# Shaping a minibinder against a sigma-70 factor

A single tyrosine on the target lies where the binder's first helix and its long loop come together, and both reach for it. The target is a sigma-70 family RNA polymerase sigma factor from Ornithobacterium rhinotracheale, and the binder is a 64-residue protein with two helices.

Target sequence: MQNTCTLLREVQQNNRRAQRKLYERYAPRLLSVCHWYIKDFEFAQDAMSRAFLKIFNSILEFKGTEEKALYSWMRKITVNECLDFLRSKMAKNSFDYLEDLHEQIAMPNLSQLTEKELENILNILPTGCRIVFVLYVLEDMKHHEIAEKLGISVGTSKSQVAYAKKILKTNLSKETLYAQ

Starting binder: SFLESFRRLVIDILIALIKKHRVVFLGEGPDGPDDDDDDSEEDKARARALLALMEQALREAEAQ

Folding the sequences together gives this model.
Amino acid sequence: MQNTCTLLREVQQNNRRAQRKLYERYAPRLLSVCHWYIKDFEFAQDAMSRAFLKIFNSILEFKGTEEKALYSWMRKITVNECLDFLRSKMAKNSFDYLEDLHEQIAMPNLSQLTEKELENILNILPTGCRIVFVLYVLEDMKHHEIAEKLGISVGTSKSQVAYAKKILKTNLSKETLYAQ
Amino acid sequence: SFLESFRRLVIDILIALIKKHRVVFLGEGPDGPDDDDDDSEEDKARARALLALMEQALREAEAQ
């Protein structure tokens, strides 16, 4: 298997095969991240695709050589694309974008476990507290960082996470993951 | 390569579920423990037991 350092150098040289390999290696993981923010599967795929365009255009700015650092860098770009999409969708209805579904990038389907967990988050939480909750939980962002990123107060960030926790505790059954 | 990508996805999902479980049911977030958690000790014990199962599943997925 090609190591990350070699792959990264080839992508930085605009090698198309390397770009496709980077995409194939990381797209399932980054699409899963997008789906935590974006309910619509095709919109999540679009956000991921837009993230990869920025990744390829910005790859020379990435300064590390380790796989964990590369993934973290790509994930940050991907999260920002998801937030930009949600900001745009709140301001505009973009349903015409879905008509290009035949050009969606080929992806492995998310597992049934992923869909069940995402459904709990996406269907139960109101959009505002969902965004704050996902940043806090999945991106490991502290409340002051979320506040700066979203333009809200630290108190609002804390109350939105608390609200999300209350909703999830109230609406999740006492079912356990091991029953699956 | 497909098998490796799928394995990494499963690992990512387990990590995400563990992080959610820690924050929601154990009060353990990026800003440190939440001392205002009003859950009973029985509920906390159940949550810790489930966390242990989730962490075992993650270790098994990482070992493959």

The tyrosine is target Y136, and the hydrophobic target residues F133 and V137 lie nearby. Residues below belong to the binder unless marked as the target's. Each step mutates the current lead, initially the starting binder, and is judged against it. All structures and changes in binding are computed predictions rather than measurements.

## The contact face of the first helix

Step 1 combines R8K, K19A and A49S. R8 rests against the like-charged target R29, K19 touches target V137 and forms a salt bridge with target D140, and A49 has no stable contact. The set is predicted to destabilize the complex severely and is dropped. No reliable bound structure emerges. Losing the salt bridge is a plausible cause, though the mutations cannot be separated.

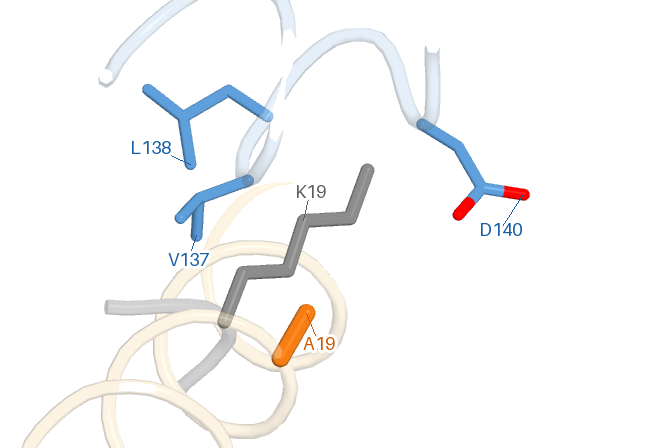
K19A near target V137, L138 and D140, with the old side chain gray, the new one orange and target residues blue. Each close-up shows one of several predicted models, with close polar atoms joined by dashes; some don't hold up in repeat predictions, and the text doesn't count them.

Step 2 introduces I13S, V24E and F25Q. I13 meets target T114, V24 nestles against target F133, L168 and K169, and F25 covers target L172. Binding is predicted to be greatly impaired, so the current lead stays. The variant cannot be placed with confidence, probably because polar groups now face largely hydrophobic partners.

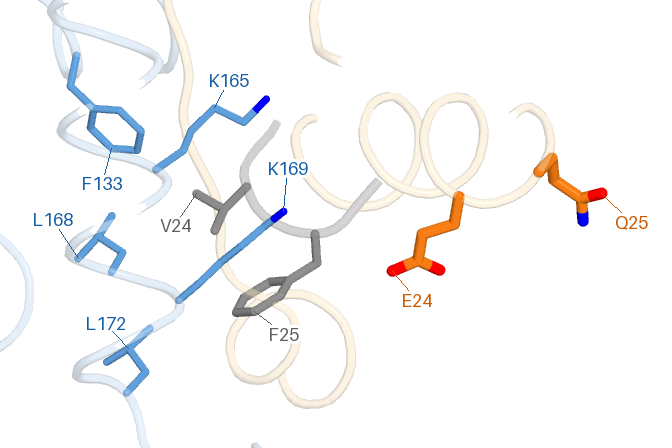
V24E and F25Q laid onto the earlier pose, near target F133, L168, K169 and L172.

## The rim of the interface

Step 3 makes F2Y, at a position near the N-terminus with no lasting target contact. The mutation is predicted to improve binding, and this variant becomes the current lead. Y2 makes no lasting contact either, so the interface does not explain the gain.

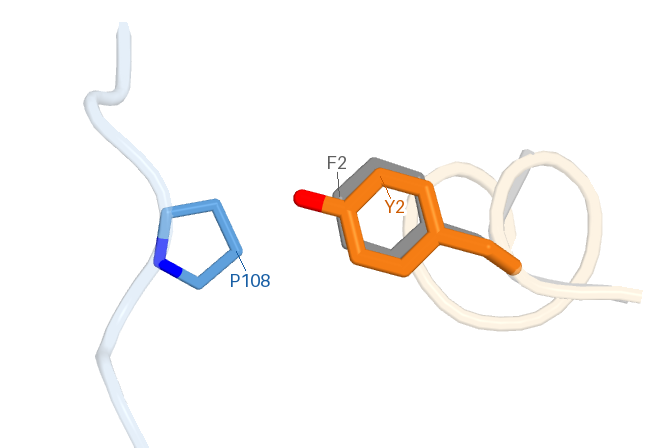
F2Y, with target P108.

In step 4, D43E lengthens a second-helix side chain that only grazes target Y178. Predicted binding is essentially unchanged, and D43 stays. E43 finds no steady partner, and neighboring contacts with target L177 and Y178 lapse, which suggests that they contribute little.

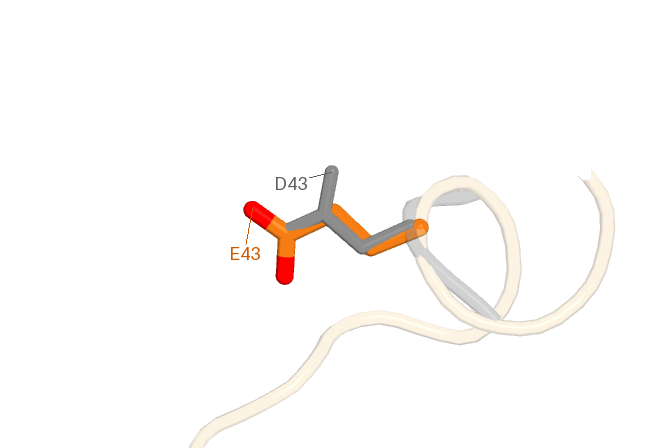
D43E, with no target residue close enough to be drawn.

Step 5 tests S5A, where serine brushes target R25. The complex is predicted to be about as stable as before, and the mutation is not kept. A5 skims target E24, R25, P28 and R29, apparently too lightly to matter.

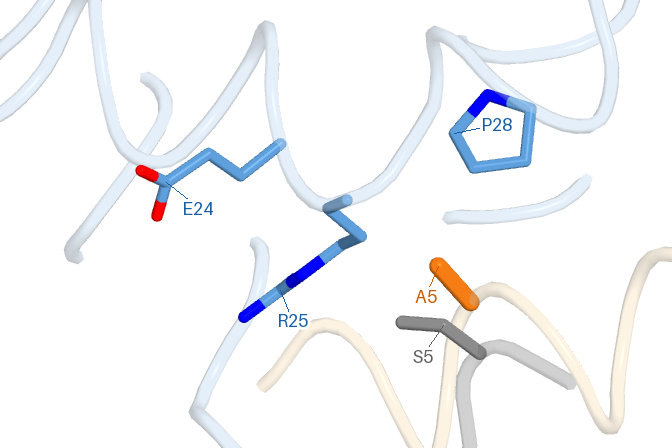
S5A beside target E24, R25 and P28.

## The loop and the adjoining hydrophobic patch

Step 6 pairs P30L with D39E in the loop. P30 fits against target Y136, D140, M141 and K142, while D39 forms a salt bridge with target K169. The pair is predicted to impair binding sharply and is discarded. There is no dependable bound structure to inspect, but proline's ring may hold the loop in a shape that leucine cannot maintain.

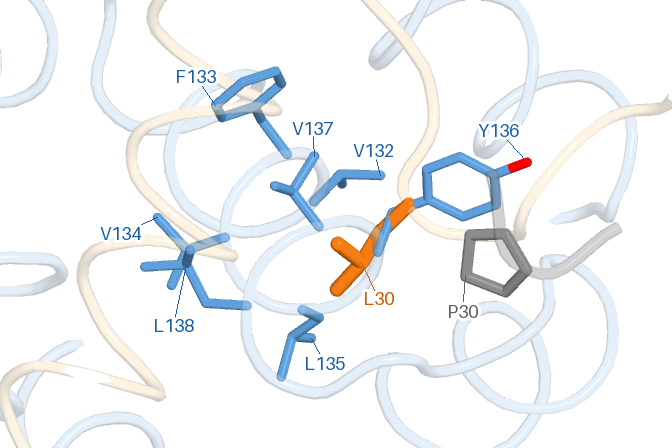
P30L laid onto the earlier pose, with target residues V132 through L138.

Step 7 brings together Y2F, K20L and D39N. Y2 has no steady partner, K20 lies on target F133 and pairs with target E117, and D39 pairs with target K169. Together the mutations are predicted to stabilize the complex, and all pass into the current lead. L20 touches target I121 and F133, while N39 hardly reaches target K169. Nearby, L17 shifts from target E117 to target L118, I13 gains target E115, and A16 gains target L138. Better hydrophobic packing probably outweighs the lost salt bridges, although K20L is not tested alone.

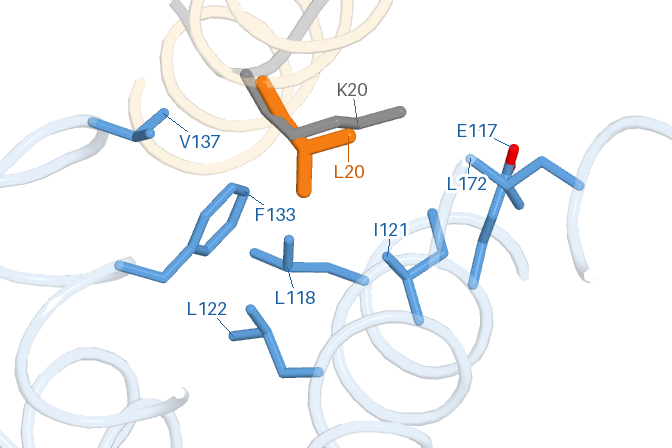
K20L among target E117, L118, I121, F133 and V137.

Step 8 applies S5T, V24A and P30I. S5 skims target E24 and R25, V24 presses on target F133, L168 and K169, and P30 retains its seat by target Y136. The prediction is a destabilized complex, and the current lead stands. T5 reaches target P28, but A24 scarcely meets valine's former partners. I30 contacts and hydrogen-bonds to target Y136 while giving up target D140, M141 and K142. Thinner packing at positions 24 and 30 is the likely cost.

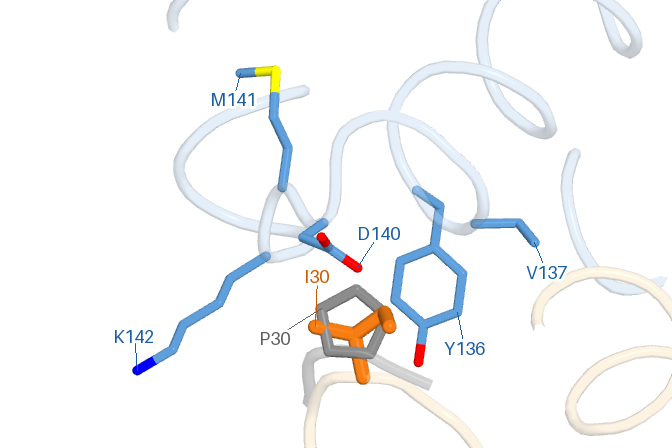
P30I with target Y136, D140, M141 and K142.

Step 9 makes L17Q, L20A and D31E. L17 contacts target L118, and L20 contacts target I121 and F133. D31 lies along target Y136, K142 and H143, with hydrogen bonds to the tyrosine and histidine. This variant is predicted to impair binding heavily and is set aside. Q17 and A20 make only glancing contacts, and E31 keeps target K142 and H143 but loses target Y136. The helix and the loop both seem to loosen their hold.

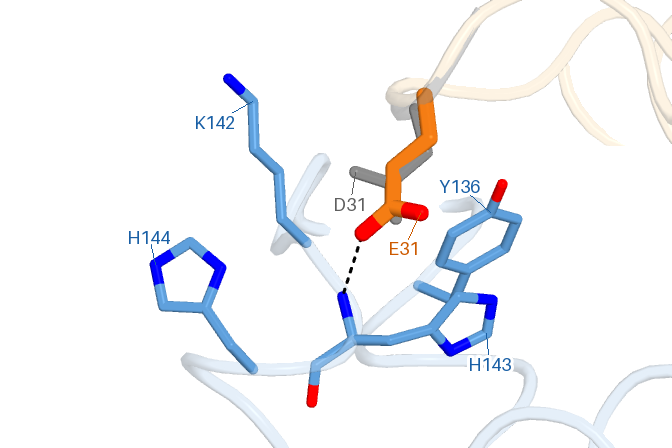
D31E beside target Y136, K142, H143 and H144.

## Along the first helix

Step 10 is the single mutation K19P. In the current lead, K19 touches target L138 and forms its salt bridge with target D140. A large destabilization is predicted, and lysine is retained. No trustworthy bound arrangement is found. Proline removes the charge and lacks the amide hydrogen that a helix needs, so either effect could be responsible.

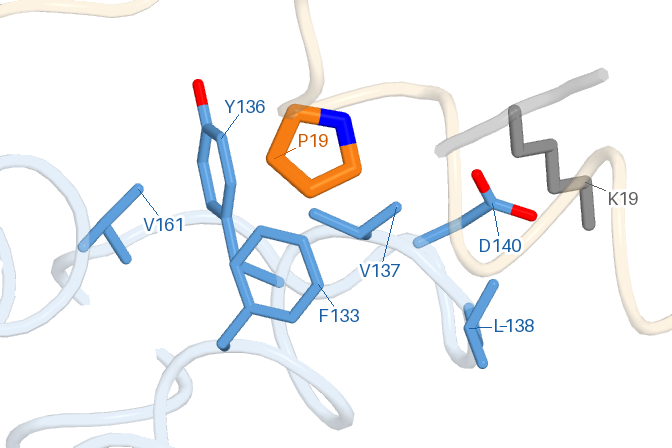
K19P laid onto the earlier pose, near target V137, L138 and D140.

Step 11 couples I13H with A16L. I13 sits against target T114, E115 and L118, and A16 against target W36 and L138. The pair is predicted to impair binding, and neither is kept. H13 loses target L118, which L16 now touches, and K19 slips off target L138. Histidine may suit this surface less well than isoleucine, or the larger leucine may nudge the helix out of place.

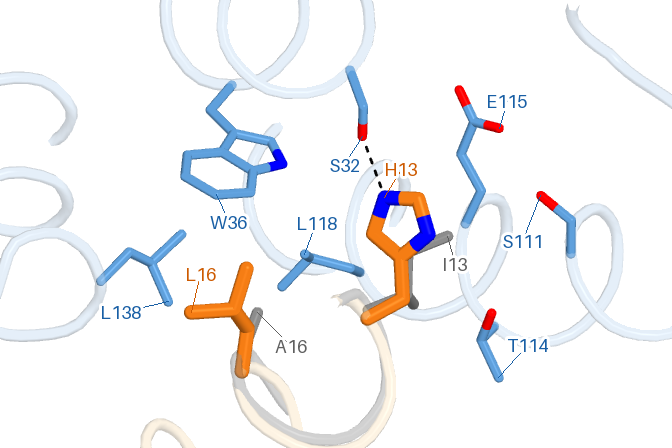
I13H and A16L with target W36, T114, E115, L118 and L138.

Step 12 tries R8W, L17H and P30E. R8 adjoins target R29, L17 rests on target L118, and P30 spans target Y136 and D140 through K142. Binding is predicted to be impaired, leaving the current lead in place. W8 stays on target R29 without the charge repulsion, and H17 touches target L113 and L118 and hydrogen-bonds to the backbone of target T114. E30 holds target Y136 and H143 but abandons proline's other partners, while D31 loses target Y136 and K142. The rearranged loop may cost more than the new contacts return.

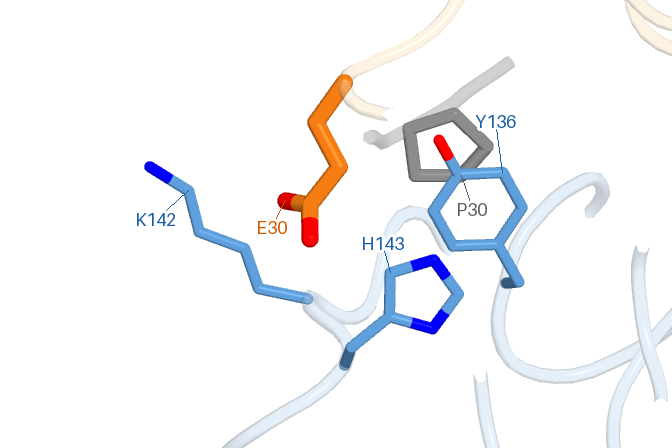
P30E with target Y136, K142 and H143, the old binder laid onto the new pose.

Step 13 applies S5A to the current lead, in which serine lightly touches target E24 and R25. The predicted effect is neutral, and S5 remains. A5 merely grazes target R25, consistent with a peripheral position.

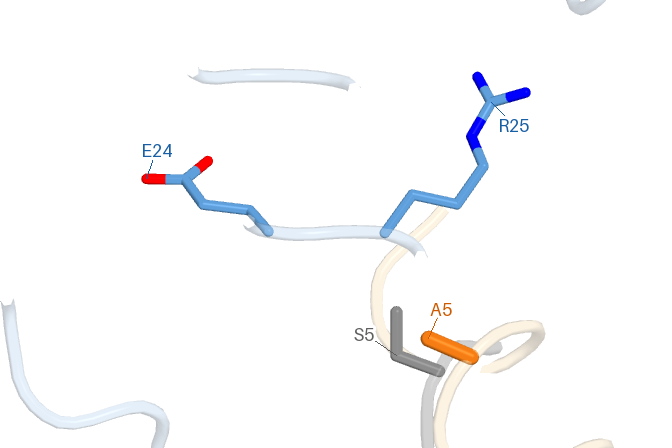
S5A near target E24 and R25.

Step 14 combines L17F and N39D. L17 leans on target L118, and N39 is barely within reach of target K169. The combination is predicted to improve binding and becomes the current lead. F17 spreads across target P108, L113, E117, L118 and I121, D39 restores the salt bridge to target K169, and M54 gains target L113. The aromatic ring seems to fill a surface that leucine only partly covers, though the restored charge may share the credit.

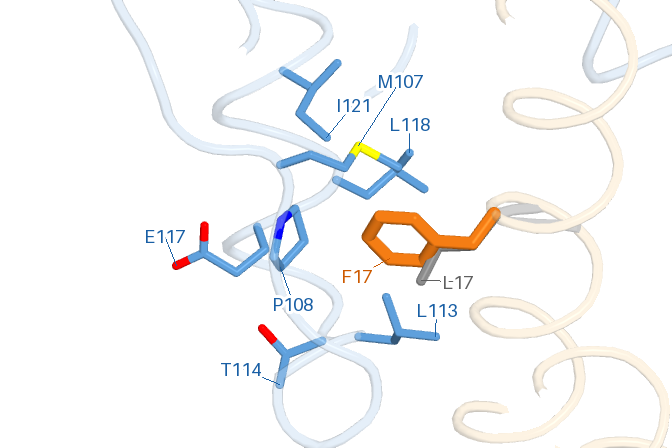
L17F among target P108, L113, E117, L118 and I121.

## The helix flanks and the loop entrance

Step 15 introduces S1W, I13Y and G29M. S1 brushes target M1, I13 contacts target T114 and E115, and G29 grazes target Y136. These mutations are predicted to destabilize the complex markedly and are rejected. W1 has no stable partner, Y13 adds target L113, and M29 only skims target Y136 and V161. Meanwhile K19 and P30 lose packing against target D140, and V23 loses target Y136. The added bulk may displace the binder from this part of the site.

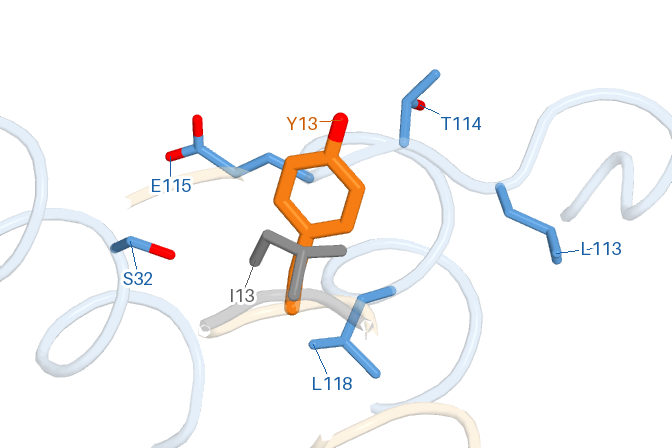
I13Y with target L113, T114, E115 and L118.

Step 16 pairs R8D with V23G. R8 still abuts target R29, and V23 lies against target Y136, V137 and K165. Severely impaired binding is predicted, and the current lead is unchanged. The binder cannot be positioned reliably. Aspartate should complement the target's arginine, so suspicion falls on glycine, which removes packing and weakens helices, but neither mutation is isolated.

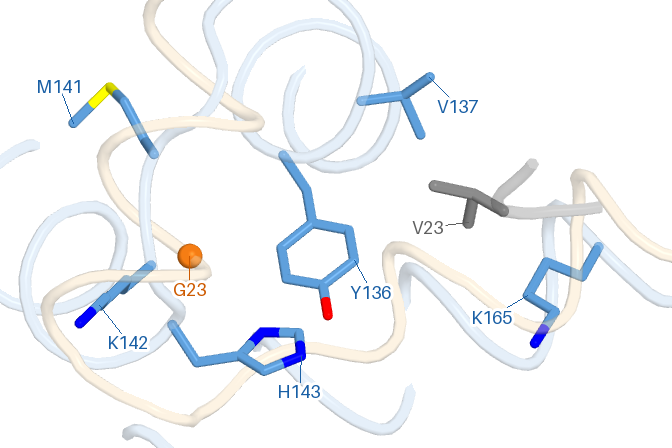
V23G laid onto the earlier pose, near target Y136, V137 and K165.

## The interface as a whole

The best design is the one from step 14: SFLESFRRLVIDILIAFIKLHRVVFLGEGPDGPDDDDDDSEEDKARARALLALMEQALREAEAQ

Because positions 2 and 39 revert, it differs from the start only by L17F and K20L. Together these are predicted to improve binding greatly.

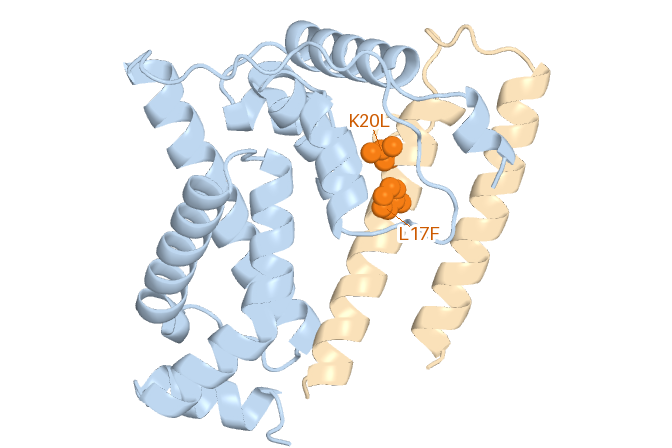
The final complex, with the target pale blue, the binder pale orange and side chains that differ from the start as orange spheres.

The predictions favor a hydrophobic face on the first helix: an aromatic ring at position 17 against target L113, L118 and I121, leucine at 20 on target F133, and valines at 23 and 24 against target Y136, V137 and L168. Isoleucine at 13, alanine at 16 and phenylalanine at 25 complete that face. In the loop, they favor P30 and D31 beside target Y136. Salt bridges border the packing, notably from K19 to target D140, while positions 5 and 43 tolerate the conservative changes tried.

They disfavor proline within the first helix and, on the evidence of combined mutations, polar or smaller residues on the hydrophobic face, extra bulk at positions 13, 16 and 29, and replacement of P30.